Antibody Fv variants against a Bacillota general secretion pathway domain protein

The target was a general secretion pathway domain protein from Bacillota, and the sequence used may be a single domain of it. The site combined a helical face, rich in leucine and threonine, with an adjoining charged loop.

Target sequence: MGPLIKEEVGQYIEQRMKQAGAKMPIFTPAALEAIALQSQGLPRVINTLATTCLLYGCQLKKEQIDEEIVRMAVEEMGH

Starting Fv: VH: QVQLVQSGAEVKKPGASVKVSCKASGYSNYFYLYNWMRQAPGQGLEWMGWIYNFGGWTKYADKFQGRVTFTLDTSISTAYMELSRLRSDDTAVYYCARQALFDPEDEYWGQGTLVTVSS VL: DVVMTQSPLSLPVTLGQPASISCRSSQSLLLSDGDNMLHWYLQKPGQSPQLLIYKASNRFSGVPDRFSGSGSGTDFTLKISRVEAEDVGVYYCMQSLKIPLTFGQGTKLEIK

Here is the predicted structure of the unmutated complex.
Amino acid sequence: MGPLIKEEVGQYIEQRMKQAGAKMPIFTPAALEAIALQSQGLPRVINTLATTCLLYGCQLKKEQIDEEIVRMAVEEMGH
Amino acid sequence: QVQLVQSGAEVKKPGASVKVSCKASGYSNYFYLYNWMRQAPGQGLEWMGWIYNFGGWTKYADKFQGRVTFTLDTSISTAYMELSRLRSDDTAVYYCARQALFDPEDEYWGQGTLVTVSS
Amino acid sequence: DVVMTQSPLSLPVTLGQPASISCRSSQSLLLSDGDNMLHWYLQKPGQSPQLLIYKASNRFSGVPDRFSGSGSGTDFTLKISRVEAEDVGVYYCMQSLKIPLTFGQGTKLEIK
Repeated sequence: MGPLIKEEVGQYIEQRMKQAGAKMPIFTPAALEAIALQSQGLPRVINTLATTCLLYGCQLKKEQIDEEIVRMAVEEMGH
Repeated sequence: QVQLVQSGAEVKKPGASVKVSCKASGYSNYFYLYNWMRQAPGQGLEWMGWIYNFGGWTKYADKFQGRVTFTLDTSISTAYMELSRLRSDDTAVYYCARQALFDPEDEYWGQGTLVTVSS
Repeated sequence: DVVMTQSPLSLPVTLGQPASISCRSSQSLLLSDGDNMLHWYLQKPGQSPQLLIYKASNRFSGVPDRFSGSGSGTDFTLKISRVEAEDVGVYYCMQSLKIPLTFGQGTKLEIK
């Protein structure tokens, strides 16, 4: 699967959250934009980064993923 | 109300392995994190790691890396913890705790499983 | 690892009187958004731990309002305004900022 453009990354993530039962947006718009930038639209990187964000959110007992959580996830992944 | 039911107590010899199960009541297709903790007799709580119910993502505390494996069977909502090369100081009550991602009010603990390691 | 230190380790309290438990972390648990990654658990005799307070001051669902949490950074306090018989057990603070997640040693609350 080739790279997704920025809008497609956000839609991809939001669709997966809905399929998993999310009733409200889990990622803020700034978080989705940060993921799109950092992943360069590559599906494997999107999935890893988004999953790392979700796990950070759970660990930190957050109700939403903001761009600060994305930054923490990127740093943990060793960029 | 969700219940987490763990497998029964086990007695093991040093060098053996143990596999503890943790079954969550009801079917759910939501994001859950299963934490594993243990508590030696008369001691406090120690975090061992977690497993995420989609994709099998795990994190192990460094102390247990190489000896512990977490797995999931999502079809029966059951998490497993396997600890190998058991030592006497692994004698403890082992707990699972499930938390929903992004809902700090959705956290449930199993009843605990006593694992006794003795020669 | 983040070391969590509780005081006191043993807390005898007269029924109906207040109780206070201190927890200190070896590093700040404060995030840039103002949240503190410090949580309080109660383990009643013969039971598994149960969450009482999350992110320093938020009462978990069903927890009576006589329980309150406060503090920030490295110093945190759990208070019980009027101790009841059902409050007996061991109280743990736990930090979730850094892996591994770490617990304090526990404070055993008993009536007397």

Numbering is sequential along each chain shown. Binder residues are marked HC (heavy chain) or LC (light chain), and unmarked residues belong to the target. All structures were predicted, and all changes in binding were computed from them rather than measured.

In the starting model, the heavy chain covered the helical face around T51, L54, L55 and C58, while the light chain met Q59 through K62 and E68. Each variant was compared with the working design, the best one up to that point.

LC K55→Y replaced a CDR-L2 lysine that lay against K61 and hydrogen-bonded to its backbone. The mutation was predicted to be severely damaging and was dropped. The variant could not be placed reliably on the target, so its contacts were unknown. A rigid aromatic ring may fit poorly where a slender, flexible side chain had reached the backbone.

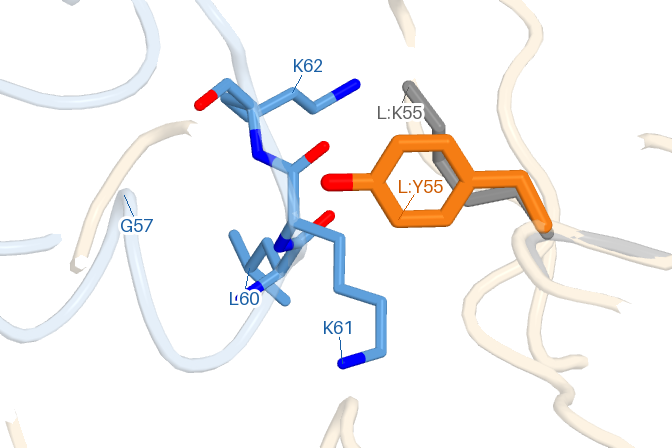
LC K55→Y laid onto the earlier pose near G57, L60, K61 and K62, with the old side chain gray, the new one orange and target residues blue. Each close-up shows one of several predicted models, with close polar atoms joined by dashes; some don't hold up in repeat predictions, and the text doesn't count them.

HC F102→S removed a CDR-H3 ring that rested against I26, L54, E63, Q64 and I65. The modelled interaction got stronger, and the variant became the working design. The serine made a backbone-to-backbone hydrogen bond with K62 and also bonded to the backbone of E63. HC L33 gained L55 and Q59, HC L101 shifted from L54 and C58 to I26, and LC L31 lost L60. A small polar residue probably let CDR-H3 settle closer to the target loop than the ring had allowed.

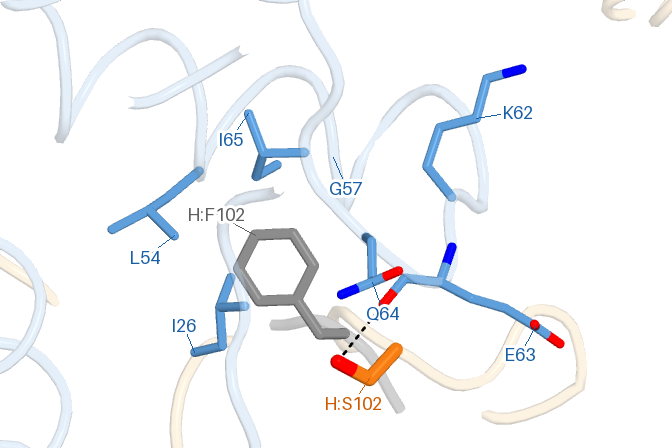
HC F102→S with target residues I26, L54, G57 and K62 through I65.

HC P104→K changed a CDR-H3 proline that touched K61 and E63 and hydrogen-bonded to K61 through its backbone. This was predicted to be damaging, so proline stayed. The lysine found no stable partner, and both hydrogen bonds of HC S102 disappeared, although HC F54 gained T51. Proline likely held the loop in shape, and a positive charge may also have been unwelcome near K61 and K62.

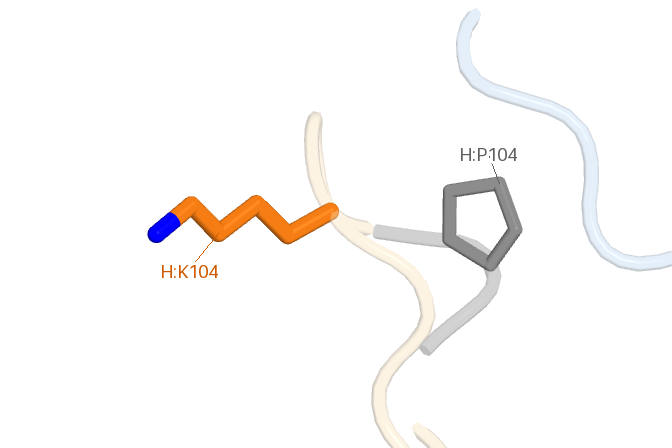
HC P104→K, with the old binder laid onto the new pose and no target residue close enough to be drawn.

In CDR-H1, HC Y32→M exchanged a tyrosine that only grazed C58. Predicted binding was essentially unchanged, and the working design was retained. Methionine made no lasting contact, while HC Y52 picked up C58 and HC L33 lost L55. The position appeared to contribute little directly.

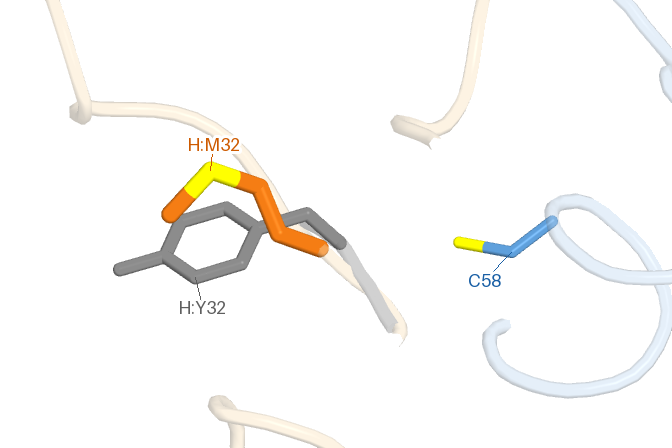
HC Y32→M beside target residue C58.

HC W57→Y reduced the size of a CDR-H2 aromatic that lay across T48, T51 and L55. The mutation was predicted to be tolerated, but brought no gain and was not kept. Tyrosine held only T51, and HC L33 again lost L55. A smaller ring over T51 may have supplied most of what this position offered.

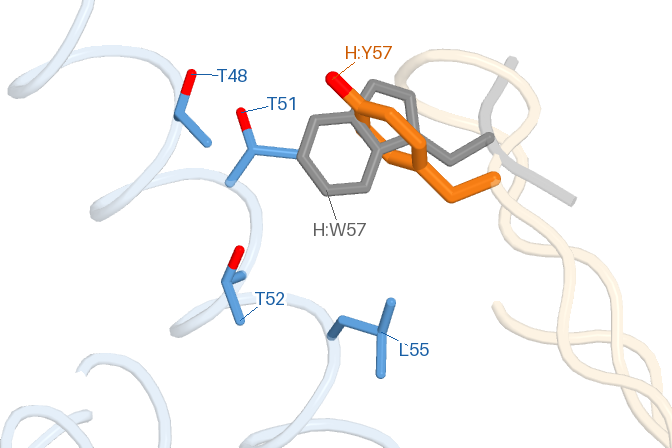
HC W57→Y with target residues T48, T51, T52 and L55.

HC F54→V, also in CDR-H2, replaced a phenylalanine in contact with target L54. The modelled interaction stayed about as strong, and phenylalanine remained. Valine only brushed T51, while HC Y30 gained A20 and HC L33 lost L55. The ring's packing therefore seemed dispensable in this background.

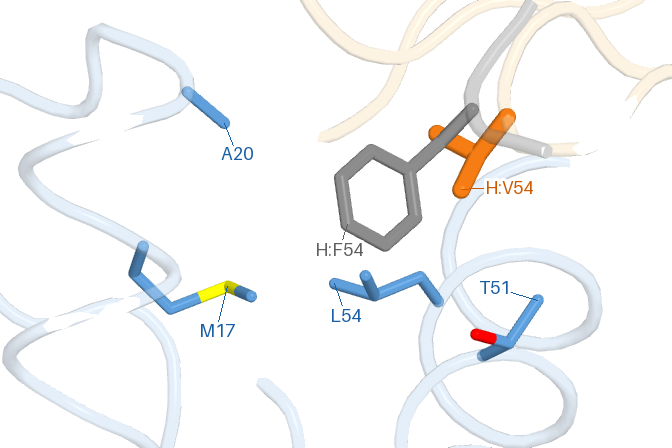
HC F54→V with target residues M17, A20, T51 and L54.

LC K55→Q substituted a neutral amide for the lysine that lay along K61, bonded to its backbone and sat near the like charge of K62. The modelled interaction got weaker, and the variant was set aside. Glutamine hydrogen-bonded to the backbones of L60 and K61 and removed the charge repulsion, but no longer packed against K61. Taken with the tyrosine variant, this suggested that lysine's long aliphatic stem and charged tip suited the site better than either neutral replacement.

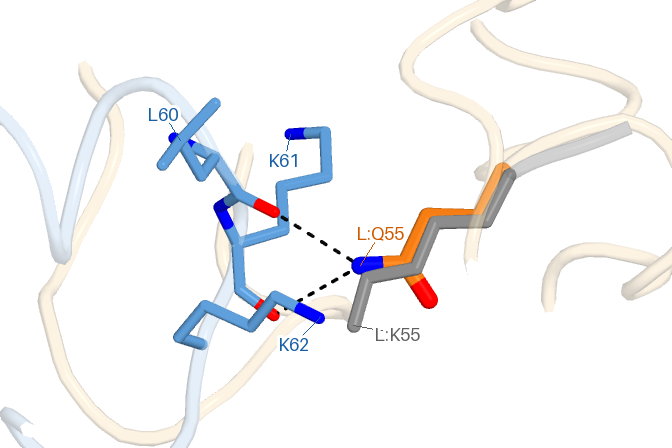
LC K55→Q with target residues L60, K61 and K62.

HC F31→I/LC I99→N altered both chains. The CDR-H1 phenylalanine had contacted M17, A20, I26 and L54, whereas the CDR-L3 isoleucine had scarcely reached Q59. The pair was predicted to be advantageous, and both mutations entered the working design. HC I31 kept only A20, and LC N99 hydrogen-bonded to Q59. Further hydrogen bonds formed from HC W50 to Q59 and from HC Y52 to the L55 backbone, and HC F54 gained T51. HC Y30 lost A22, and HC S102 lost its bond to K62. Better pairing of the Q59 amide, which can both donate and accept hydrogen bonds, was a plausible cause, but neither mutation was tested alone.

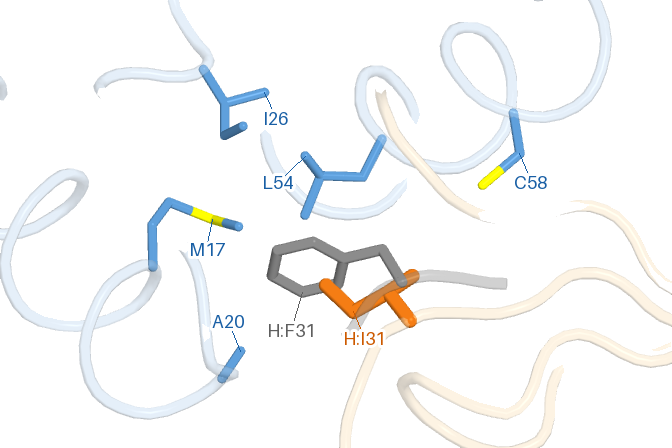
HC F31→I with target residues M17, A20, I26, L54 and C58.

HC E107→R/LC S32→Y changed a CDR-H3 glutamate that formed a salt bridge with K61 and a CDR-L1 serine that hydrogen-bonded to E68 through both side chain and backbone. The modelled interaction became much weaker, and neither mutation was kept. No dependable bound arrangement emerged. Arginine would have set a positive charge against K61, and tyrosine might have crowded E68, so either or both could have been responsible.

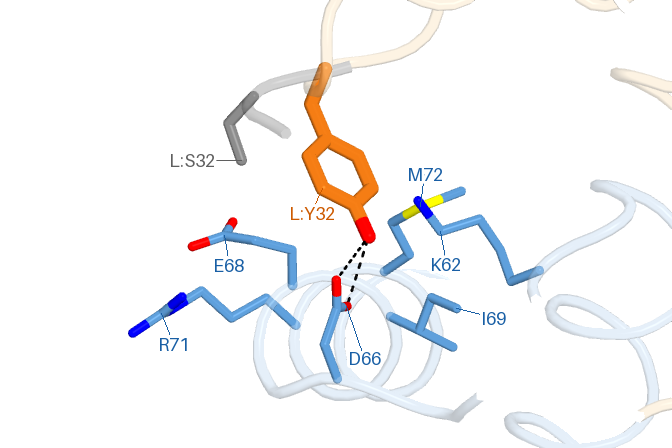
LC S32→Y with target residues K62, D66, E68, I69, R71 and M72.

HC S102→I put a branched hydrophobic residue in place of the serine that touched E63 and bonded to its backbone. It was predicted to be strongly damaging, and serine stayed. Isoleucine contacted I26, G57, K62, E63 and I65, and LC S96 gained packing against Q59. However, the bond to E63 was gone, HC L33 and HC W50 lost their contacts with Q59, and HC Y52 lost its bond to L55. Wedging a stiff nonpolar group against the loop probably displaced the binder from more useful interactions.

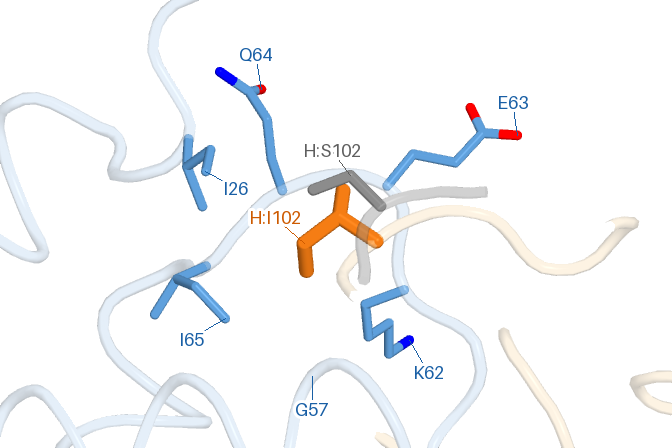
HC S102→I with target residues I26, G57 and K62 through I65.

HC S102→F/HC P104→G replaced that same serine beside E63 together with the proline that engaged K61 and E63. Predicted binding fell sharply, and the working design stood. Phenylalanine reached only I26, and glycine hardly met K61. HC F54 moved from T51 to M17 and A20, HC Y30 lost G21 and HC W57 lost T52, while LC S96 gained packing against Q59. The two effects could not be separated, though earlier variants had disfavored both a ring at HC 102 and a replacement of the proline.

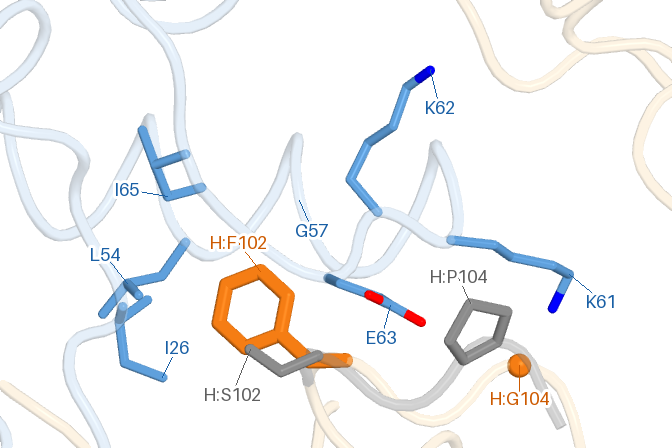
HC S102→F/HC P104→G with target residues I26, L54, G57, K61, K62, E63 and I65.

HC S102→R introduced a long, charged side chain at the serine that bonded to the E63 backbone. The mutation was predicted to be tolerated, with no advantage, and was not carried forward. Arginine lay against M24 and I26 and hydrogen-bonded to the backbone of P25. HC Y52 gained a bond to the T51 backbone, and the A20 contact passed from HC I31 to HC F54. Size alone thus did not explain this position. Unlike phenylalanine or isoleucine, a flexible side chain with a polar end could apparently turn away from the loop and find another partner.

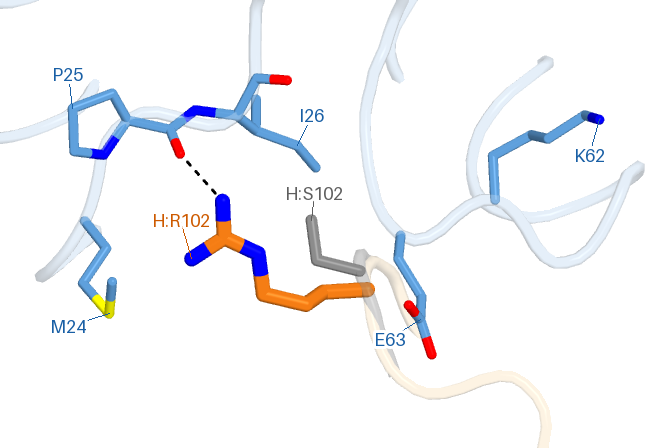
HC S102→R with target residues M24, P25, I26, K62 and E63.

HC F54→Y added a hydroxyl to the ring that by then rested on T51 and L54. It made no appreciable difference to the modelled interaction and was not adopted. Tyrosine kept both contacts, and HC Y52 gained a bond to the T51 backbone. The new hydroxyl found no target partner, and as with valine, the position appeared permissive.

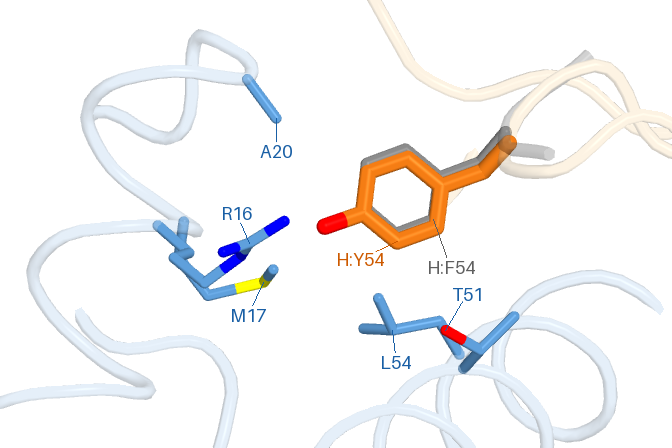
HC F54→Y with target residues R16, M17, A20, T51 and L54.

HC Y52→F took the hydroxyl off a CDR-H2 tyrosine that lay on L54 and L55 and hydrogen-bonded to the L55 backbone. The modelled interaction got stronger, and this variant became the working design. Phenylalanine covered T51 as well as both leucines. Its predecessor's hydrogen bond was gone, as was the one from HC S102 to E63. A wholly nonpolar ring may have sat better on this patch by avoiding the cost of stripping water from a hydroxyl, although the contacts alone did not fully explain the gain.

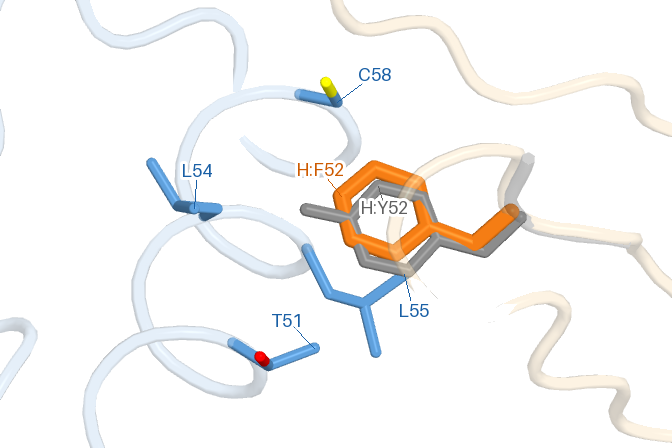
HC Y52→F with target residues T51, L54, L55 and C58.

HC Q99→T/HC S102→G shortened two CDR-H3 residues, a glutamine that touched C58 and bonded to its backbone, and the serine resting against E63. Together they were predicted to be tolerated, without improving on the working design, which was kept. Threonine only skimmed C58 and K61, while glycine made a backbone-to-backbone hydrogen bond with K62. HC L101 lost L54 and C58, LC S96 lost the bond from its backbone to Q59, and LC K55 came near the like charge of K62. A closer backbone fit at the glycine may have offset these losses, but the mutations were not examined separately.

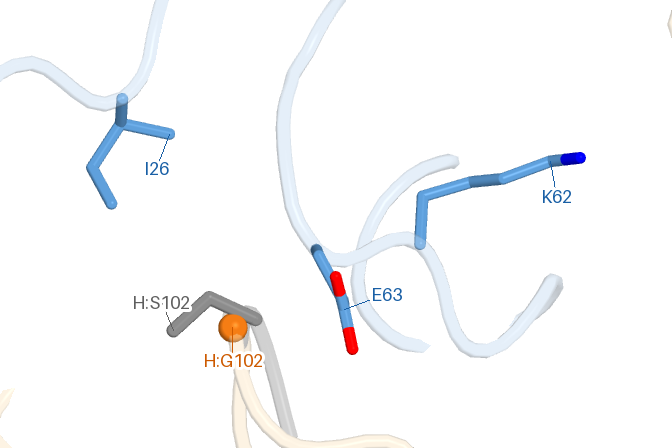
HC S102→G with target residues I26, K62 and E63.

The best design overall carried HC F31→I/HC Y52→F/HC F102→S/LC I99→N. Its modelled interaction was much stronger than that of the starting Fv, and its interface was predicted with confidence.

Final Fv: VH: QVQLVQSGAEVKKPGASVKVSCKASGYSNYIYLYNWMRQAPGQGLEWMGWIFNFGGWTKYADKFQGRVTFTLDTSISTAYMELSRLRSDDTAVYYCARQALSDPEDEYWGQGTLVTVSS VL: DVVMTQSPLSLPVTLGQPASISCRSSQSLLLSDGDNMLHWYLQKPGQSPQLLIYKASNRFSGVPDRFSGSGSGTDFTLKISRVEAEDVGVYYCMQSLKNPLTFGQGTKLEIK

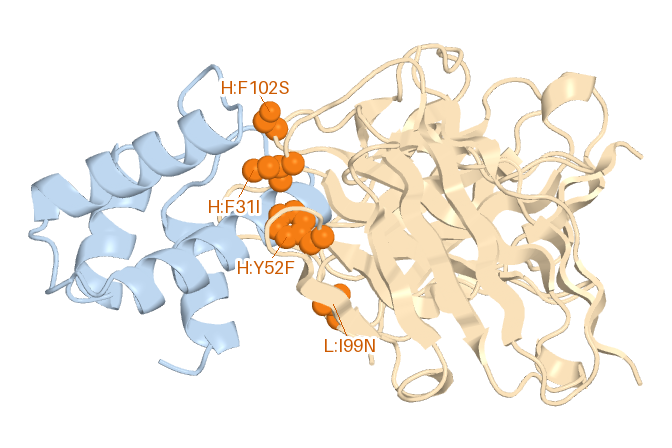
The whole final complex, with the target pale blue, the binder pale orange and side chains that differ from the start shown as orange spheres.

Overall, the predictions favored nonpolar cover for the helical face from T51 to C58, supplied by HC L33, HC W50, HC F52 and HC L101, with phenylalanine preferred to tyrosine at HC 52. HC 32, HC 54 and HC 57 accepted the substitutions tried. Around Q59, the favored design offered hydrogen-bonding partners in HC W50, LC S96 and LC N99, although the last was assessed only together with HC I31.

At the charged loop, the predictions favored lysine at LC 55, proline at HC 104 and a small or flexible polar residue at HC 102. The best design also kept acidic partners for the target's lysines, HC E107 for K61 and LC D33 and LC D35 for K62, along with the small LC S32 beside E68. The changes to avoid, as modelled, were bulky hydrophobic residues at HC 102, replacement of LC K55 or HC P104, and charge reversal at HC 107 combined with a large ring at LC 32.